# Reading an antibody interface on a death-on-curing family toxin

The target is a type II toxin-antitoxin system death-on-curing family toxin from a Chloroflexota bacterium.

Target sequence: MTPMRRFPSIETVIQVHADLISQFGGVPGIRDAEALESALLRPWVGDYDGIAAEAAALMEGLFHYRPFYDGNKRTATAIGEIFLQGNGYFIAVDDIFDAFYFFVQ

Starting antibody Fv, heavy and light chains, each numbered sequentially: VH: EVQLVQSGAEVKKPGESLKISCKGSGYDFTGNEIGWVRQMPGKGLEWMGIIRLSNSDTRYSPSFQGQVTISADKSISTAYLQWSSLKASDTAMYYCARALDLLNAFDFWGQGTLVTVSS VL: DIQMTQSPSSLSASVGDRVTITCRASQSIQRWLNWYQQKPGKAPKLLIYAAKYLRSGVPSRFSGSGSGTDFTLTISSLQPEDFATYYCQQDYTDVLTFGQGTKVEVK

Predicted structure:
Amino acid sequence: MTPMRRFPSIETVIQVHADLISQFGGVPGIRDAEALESALLRPWVGDYDGIAAEAAALMEGLFHYRPFYDGNKRTATAIGEIFLQGNGYFIAVDDIFDAFYFFVQ
Amino acid sequence: EVQLVQSGAEVKKPGESLKISCKGSGYDFTGNEIGWVRQMPGKGLEWMGIIRLSNSDTRYSPSFQGQVTISADKSISTAYLQWSSLKASDTAMYYCARALDLLNAFDFWGQGTLVTVSS
Amino acid sequence: DIQMTQSPSSLSASVGDRVTITCRASQSIQRWLNWYQQKPGKAPKLLIYAAKYLRSGVPSRFSGSGSGTDFTLTISSLQPEDFATYYCQQDYTDVLTFGQGTKVEVK
Repeated sequence: MTPMRRFPSIETVIQVHADLISQFGGVPGIRDAEALESALLRPWVGDYDGIAAEAAALMEGLFHYRPFYDGNKRTATAIGEIFLQGNGYFIAVDDIFDAFYFFVQ
Repeated sequence: EVQLVQSGAEVKKPGESLKISCKGSGYDFTGNEIGWVRQMPGKGLEWMGIIRLSNSDTRYSPSFQGQVTISADKSISTAYLQWSSLKASDTAMYYCARALDLLNAFDFWGQGTLVTVSS
Repeated sequence: DIQMTQSPSSLSASVGDRVTITCRASQSIQRWLNWYQQKPGKAPKLLIYAAKYLRSGVPSRFSGSGSGTDFTLTISSLQPEDFATYYCQQDYTDVLTFGQGTKVEVK
């Protein structure tokens, strides 16, 4: 059976990062392309139970692997929101990074 | 350098068929969705439908379900909007637009295809 | 379907004015609202997505806010190039809908 979970493409993540740098400042660009790919693959290749764990793994990878020079936390937050929405999930919090950080600790 | 280039303007008569195209370049075509938006003369934007290029899943606005066909040919990075039988009320500008996967915010737009249907 | 209602339908403003356009959804769409600018004879341009994220290349005088049913687009100091029609659009549901548009005219 083909997985029904939708994950963000690398292009989506790069574009969202560029938008956040443009809006909030910081050094643009990818610091480590392999780290970026690893962060995006993490919820695919890991044994995560459910969308909340997958979102947490995705966001934690984008934050801790530091694929970008700046804006890794903001990017992790935005991509986490987009991932949940794209899969029909809703979280009513102002900062989903802080809400999901605990799940991967 | 993302570009969406649409086929040229069309002048048609009621009852004729039409297939217009939207060719993407400068990005991985299959990593995104392509939407179609109608704008009748002097009017606002109307979402017609969207196709997810990774698996060809297509969704239509209820107003356009059964009225048009949205399709794609991934081998040439092209999406299509098609009518089997045009009506005068189909006279409008038609835009294709790219949405990043998981988002339906349209970040790049084609130049538009003007379709004129008159007797 | 989620109906999107913009206010006002049109407005006149001078260069330097603060302009606020509102968009109301018929039911909660959380933050999943986008804003577009369209100039005559041109394709629309994405300004803001997810209510608050500003697209690269859009001037910082544009900002978006709101959640639930009520959203605003603000231009802090109107410039001559900001004369255009503005549309909101929700992407919360599988059936995408646009507001009817707000035309901003130079007074």

Every structure and every outcome below is a model's prediction, and none has been tested at the bench.

## Light R55H

Please excuse the basic question, but what does light R55H, in the second light-chain loop (CDR-L2), do to affinity for the target?

It is predicted to reduce it, and by a large margin, so the starting design stays as the reference. In that design, light Arg55 forms a salt bridge with the target's Asp19 and packs against the target's Gln15. With histidine the model finds no pose it can trust, so the new contacts can't be read. A likely reason is charge: histidine is mostly neutral at ordinary pH, and so a poorer partner for an aspartate.

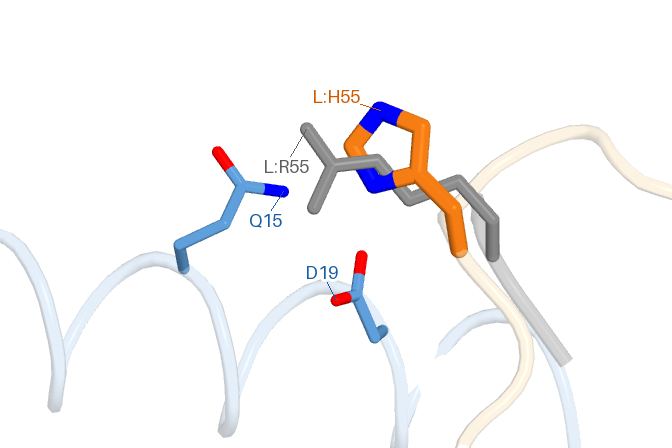
Close-up of light R55H, with the old side chain in gray, the new one in orange and the target's Gln15 and Asp19 in blue. The close-ups each come from a single predicted structure, whose polar contacts are dashed; some don't hold up in repeat predictions, and the text doesn't count them.

## Heavy E33L + light Y92F

Which better describes the variant carrying heavy E33L (CDR-H1) and light Y92F (CDR-L3): a stronger binder than the reference, or a weaker one?

A much weaker one, by prediction, and the reference is unchanged. Heavy Glu33 only grazes the target's Arg6, while light Tyr92 hydrogen-bonds to the target's Gln85 through its backbone, not its ring. Neither contact obviously accounts for so large a drop, and the variant has no reliable pose to inspect. Replacing an acid near Arg6 with a greasy leucine may be part of it, but the two substitutions came together and can't be separated.

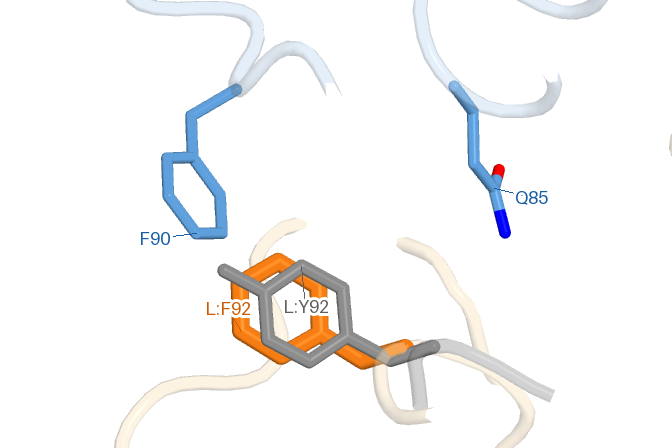
Close-up of light Y92F, with the target's Gln85 and Phe90.

## Light Y53W

For binding to the target, is light Y53W, in CDR-L2, an upgrade or a downgrade?

An upgrade, the model predicts, and Trp53 is carried forward in the new reference. Light Tyr53 packs on the target's Leu20 and Ala78 and hydrogen-bonds to its Glu81. Tryptophan gives up that hydrogen bond, keeps the packing and extends it to the target's Ile82. The gain probably reflects the larger aromatic surface, which suits this greasy patch better.

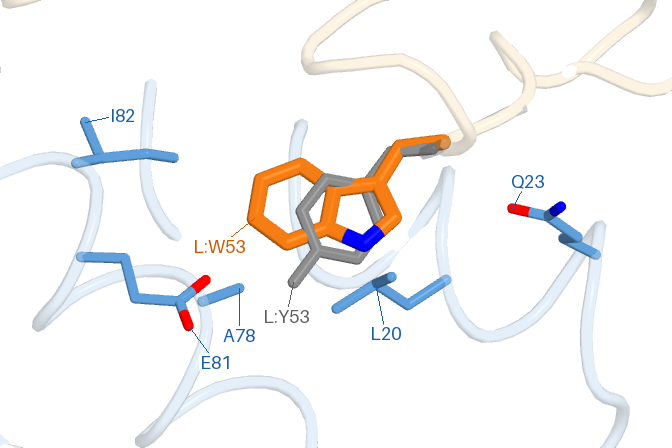
Close-up of light Y53W, with the target's Leu20, Gln23, Ala78, Glu81 and Ile82.

## Heavy N32S + heavy L102V + light Y49Q + light R55M

How would you rate this four-part modification to the antibody's binding: heavy N32S (CDR-H1), heavy L102V (CDR-H3), light Y49Q (framework) and light R55M (CDR-L2)?

Harmful, most likely, and severely so; the reference with Trp53 stands. Before the change, heavy Leu102 packs on the target's Arg6, Pro8, Ile82 and Gly86. Light Tyr49 packs on and hydrogen-bonds to the target's Asp19, which light Arg55 also engages through its salt bridge. Heavy Asn32 makes only slight contact with the target's Glu11. The variant's pose is too uncertain to show what replaces these contacts. Methionine has no charge to offer Asp19, which may contribute, but the trial can't say how the blame divides.

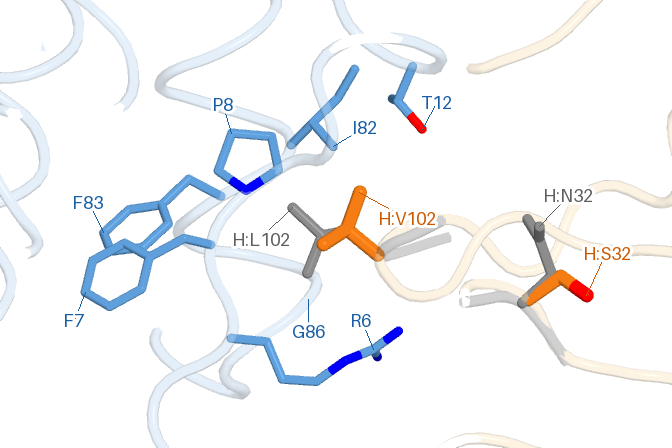
Close-up of heavy L102V and heavy N32S, laid onto the earlier design's pose, with the target's Arg6, Phe7, Pro8, Thr12, Ile82, Phe83 and Gly86.

## Heavy N55Y + heavy L103A

In the computational model, do heavy N55Y (CDR-H2) and heavy L103A (CDR-H3) together tighten or loosen the complex with the target?

They loosen it, with a large predicted loss, and the reference holds. Heavy Asn55 has no lasting contact with the target, whereas heavy Leu103 packs on the target's Ile82. Alanine is much smaller than leucine and would be expected to cover less of that isoleucine. This is only a partial explanation: the bulky new tyrosine could matter too, and the model offers no dependable pose to check.

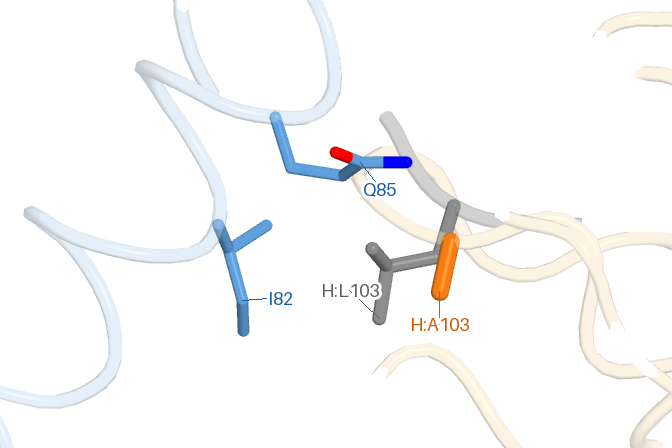
Close-up of heavy L103A, laid onto the earlier design's pose, with the target's Ile82 and Gln85.

## Light R31Y + light Y49K

How would binding to the target shift if the antibody took on light R31Y (CDR-L1) and light Y49K (framework)?

It would likely weaken, and greatly, so neither is kept. Light Arg31 forms a salt bridge with the target's Glu81, and light Tyr49 packs on and hydrogen-bonds to the target's Asp19. Tyrosine can't supply the positive charge that faces Glu81, which is a plausible cost. A lysine near Asp19 might look attractive on charge alone, yet the pair fails in the model, without a clear pose to show why.

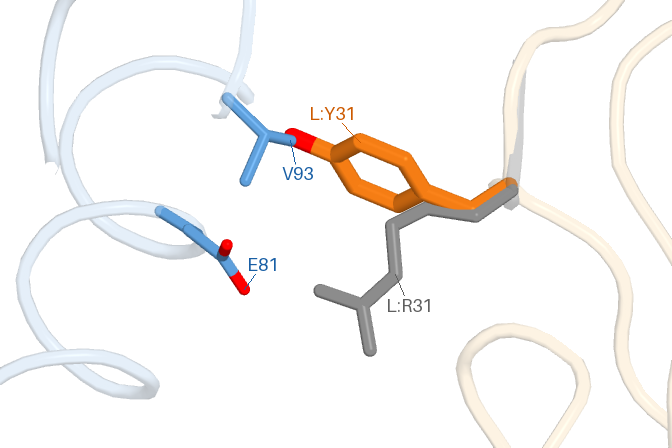
Close-up of light R31Y, laid onto the earlier design's pose, with the target's Glu81 and Val93.

## Heavy R98Y + heavy L102W

What do heavy R98Y and heavy L102W, both in CDR-H3, do to affinity for the target?

They are predicted to reduce it sharply, and the reference remains. Heavy Arg98 forms a salt bridge with the target's Glu11, and heavy Leu102 packs among the target's Arg6, Pro8, Ile82 and Gly86. Tyrosine removes the charge that pairs with Glu11, while tryptophan is far bulkier than leucine. Either could be harmful, but the substitutions were made together and the resulting pose is not trustworthy.

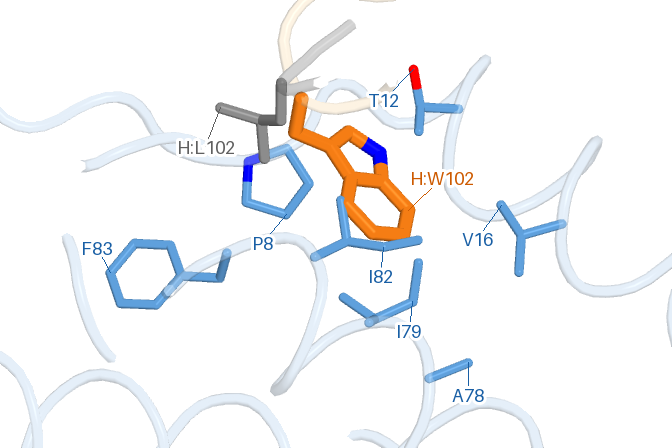
Close-up of heavy L102W, laid onto the earlier design's pose, with the target's Pro8, Thr12, Val16, Ala78, Ile79, Ile82 and Phe83.

## Heavy E33S + light Y92H

Is the variant with heavy E33S (CDR-H1) and light Y92H (CDR-L3) a stronger binder than the reference, or a weaker one?

A stronger one, by prediction, and both substitutions join the reference. Heavy Ser33 no longer touches the target steadily, giving up only the faint contact Glu33 had with the target's Arg6. Light His92 keeps the backbone hydrogen bond to the target's Gln85 and adds another from its side chain. Elsewhere, heavy Leu100 now packs on the target's Glu11 and Gln15, though heavy Asp101 loses a hydrogen bond to the backbone of the target's Ser9. The polar histidine plausibly suits Gln85, but the gain belongs to the pair.

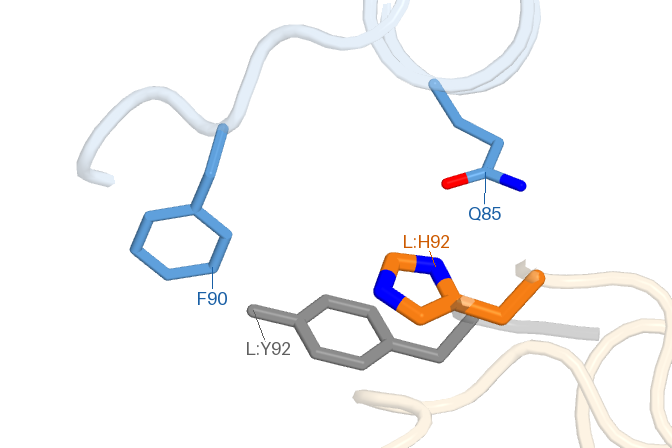
Close-up of light Y92H, with the target's Gln85 and Phe90.

## Heavy D107N + light K52N + light L54N + light S56Q

Is this group an upgrade or a downgrade for binding: heavy D107N (CDR-H3) with light K52N, light L54N and light S56Q (all CDR-L2)?

An upgrade, the model predicts, and all four substitutions are carried forward. Light residues 52 and 54 keep their backbone hydrogen bonds to the target's Gln23, and Asn54 adds one from its side chain. Light Ser56 used its side chain to hydrogen-bond around the target's Ala18 and Asp19; Gln56 keeps only the backbone bond to Asp19 and packs on the target's Ser22. Light Arg55 stops packing on Gln15, and heavy Asn107 loses a marginal contact there. A polar asparagine beside polar Gln23 is a reasonable match, though no single change can claim the gain.

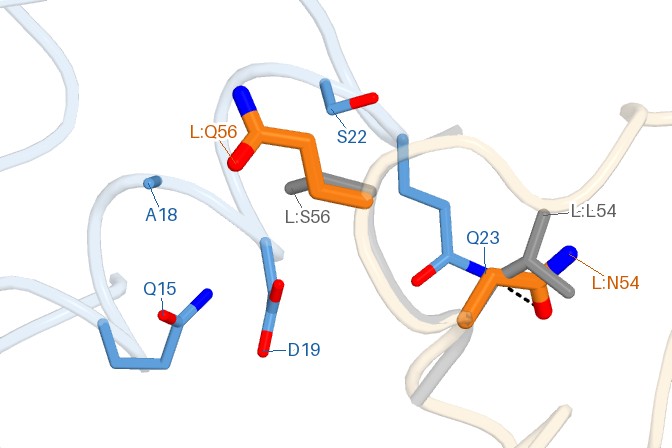
Close-up of light S56Q and light L54N, with the target's Gln15, Ala18, Asp19, Ser22 and Gln23.

## Heavy L103P + light W32L

How would you rate heavy L103P (CDR-H3) with light W32L (CDR-L1) as a modification to the antibody's binding?

Harmful, most likely, by a plain margin, and the reference is kept. Heavy Pro103 still packs on the target's Ile82. Light Trp32, however, packs on the target's Glu81, Ile82 and Gln85 and hydrogen-bonds to Gln85; Leu32 retains only the packing on Gln85. The salt bridge between heavy Asp101 and the target's Arg6 also disappears. Leucine's smaller side chain, with no hydrogen-bonding group, probably explains part of the loss, although the proline may add to it.

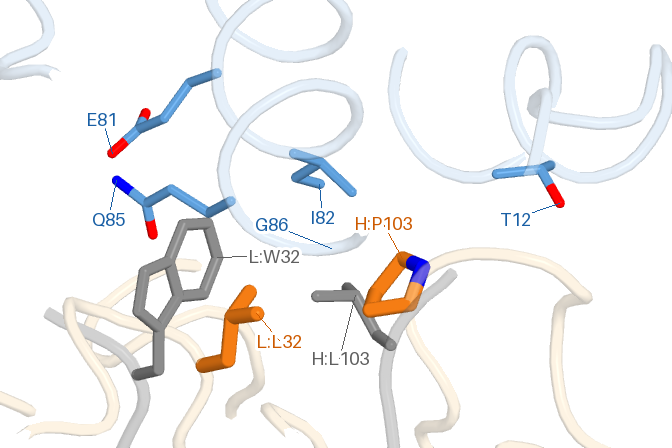
Close-up of light W32L and heavy L103P, with the target's Thr12, Glu81, Ile82, Gln85 and Gly86.

## Heavy D28E + heavy L102F + light N52H + light D91G

In the model, does this combination tighten or loosen the complex: heavy D28E (CDR-H1), heavy L102F (CDR-H3), light N52H (CDR-L2) and light D91G (CDR-L3)?

It loosens the complex, with a large predicted loss, so nothing is carried forward. Heavy Phe102 actually gains packing on the target's Phe7 and Phe83. Heavy Glu28 still just brushes the target's Glu11, and light His52 keeps its backbone bond to Gln23. Against that, light Gly91 loses the backbone hydrogen bond to the target's Gln85, light Trp32 loses its own bond there, and heavy Asp101 trades its salt bridge with Arg6 for a hydrogen bond to the target's Thr12. Perhaps the larger phenylalanine disturbs its neighbors, but the combination leaves that open.

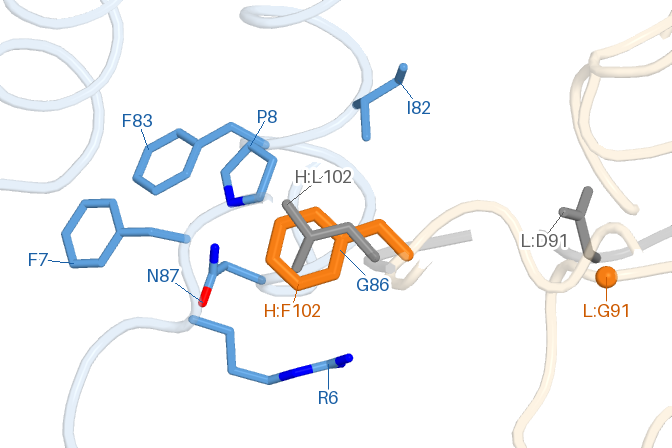
Close-up of heavy L102F and light D91G, with the target's Arg6, Phe7, Pro8, Ile82, Phe83, Gly86 and Asn87.

## Light H92Q

How would binding to the target shift if the antibody took on light H92Q, in CDR-L3?

It would probably not shift, so His92 stays in the reference. Glutamine keeps the backbone hydrogen bond to the target's Gln85 but loses the one from the side chain. The likely lesson is that this side-chain bond adds little by itself, and that another neutral, polar residue serves equally well.

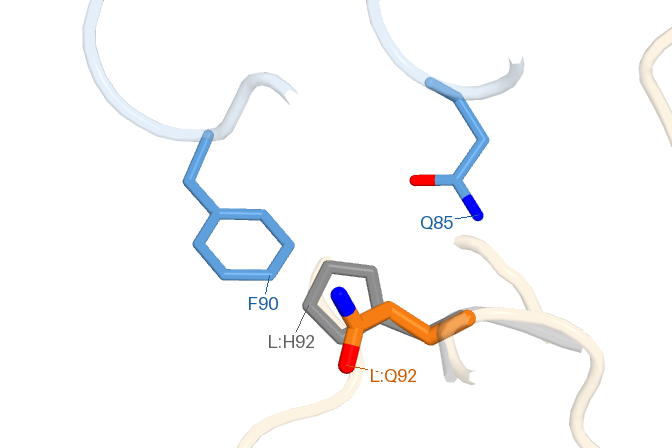
Close-up of light H92Q, with the target's Gln85 and Phe90.

## Light N54E

What does light N54E, in CDR-L2, do to affinity for the target?

It is predicted to leave it about the same, and Asn54 is retained. Glu54 still packs on the target's Gln23 and keeps the backbone hydrogen bond, losing only the side-chain one. Since Gln23 is uncharged, the new negative charge probably finds little there to attract or repel it.

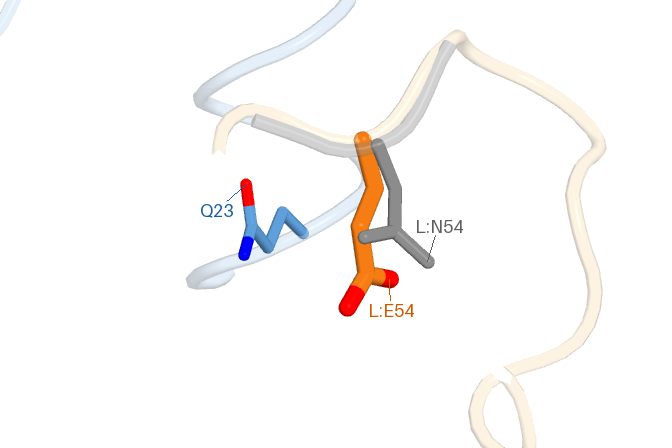
Close-up of light N54E, with the target's Gln23.

## Heavy L102D + light H92Y

Is the variant with heavy L102D (CDR-H3) and light H92Y (CDR-L3) a stronger binder than the reference, or a weaker one?

A much weaker one, by prediction, and the reference is unchanged. Heavy Asp102 makes new hydrogen bonds to the target's Ser9 and Thr12, but no longer packs on Arg6, Ile82 or Gly86. The salt bridge from heavy Asp101 to Arg6 is lost as well, as is light Trp32's hydrogen bond to Gln85. Light Tyr92 keeps its backbone bond to Gln85. A charged aspartate is probably a poor replacement for leucine beside greasy Ile82, though the two substitutions are not tested apart.

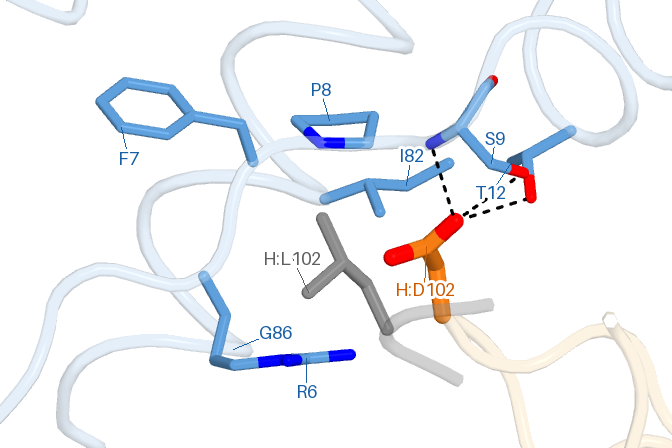
Close-up of heavy L102D, with the target's Arg6, Phe7, Pro8, Ser9, Thr12, Ile82 and Gly86.

## Light N54V

Is light N54V, in CDR-L2, an upgrade or a downgrade for binding to the target?

Neither; the model predicts a sideways move, and Asn54 stays. Val54 loses the side-chain hydrogen bond to the target's Gln23 but keeps the packing and the backbone bond. Those shared contacts probably matter more here than the side chain's polarity.

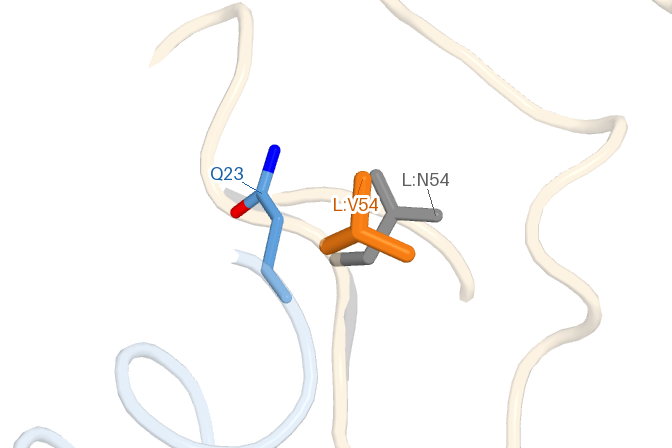
Close-up of light N54V, with the target's Gln23.

## The best design

The overall best is the reference that emerged from the four-part substitution in heavy CDR-H3 and light CDR-L2. It carries heavy E33S and D107N with light K52N, Y53W, L54N, S56Q and Y92H, and is predicted to bind far more strongly than the start.

Final design, heavy and light chains: VH: EVQLVQSGAEVKKPGESLKISCKGSGYDFTGNSIGWVRQMPGKGLEWMGIIRLSNSDTRYSPSFQGQVTISADKSISTAYLQWSSLKASDTAMYYCARALDLLNAFNFWGQGTLVTVSS VL: DIQMTQSPSSLSASVGDRVTITCRASQSIQRWLNWYQQKPGKAPKLLIYAANWNRQGVPSRFSGSGSGTDFTLTISSLQPEDFATYYCQQDHTDVLTFGQGTKVEVK

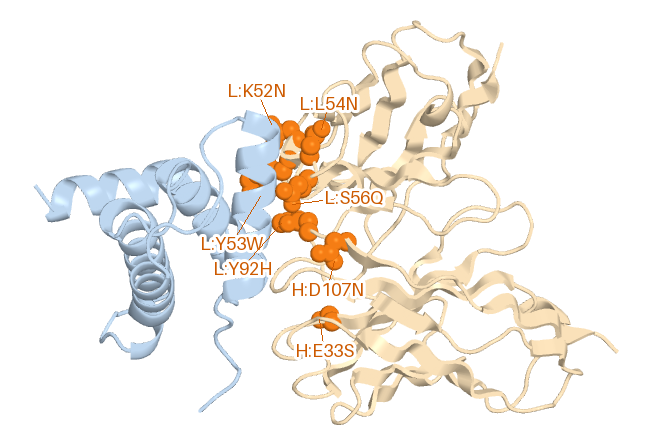
The whole final complex, with the target in pale blue, the antibody in pale orange and the side chains that differ from the start as orange spheres.

## What this target wants from a binder

The predictions favor a greasy center framed by charge pairs. At light 53, a broad aromatic side chain suits the target's Leu20, Ala78 and Ile82; tryptophan beats tyrosine there, in a trial of that change alone. Light 32 also appears to favor tryptophan, and heavy 102 and 103 to favor leucine, but the evidence for all three comes from combined substitutions.

Around that center, keep the positive charge at light 55 facing the target's Asp19: histidine alone is predicted to be very costly. Arginines at light 31 and heavy 98, facing Glu81 and Glu11, look worth keeping too, with less certainty. Heavy Asp101, never substituted here, pairs with Arg6 in the best design, and that pairing is missing from several weaker variants.

Some positions are forgiving. Light 54 accepts asparagine, glutamate or valine about equally, and light 92 accepts histidine or glutamine, with backbone hydrogen bonds to Gln23 and Gln85 preserved throughout. These are sensible places to adjust other properties.

What to avoid, on these predictions, is removing charge opposite the target's acids, shrinking the aromatic at light 32, or putting a charge at heavy 102. Nor should a new contact be taken as a gain in itself: phenylalanine and aspartate at heavy 102 both made some, in variants predicted to bind far worse.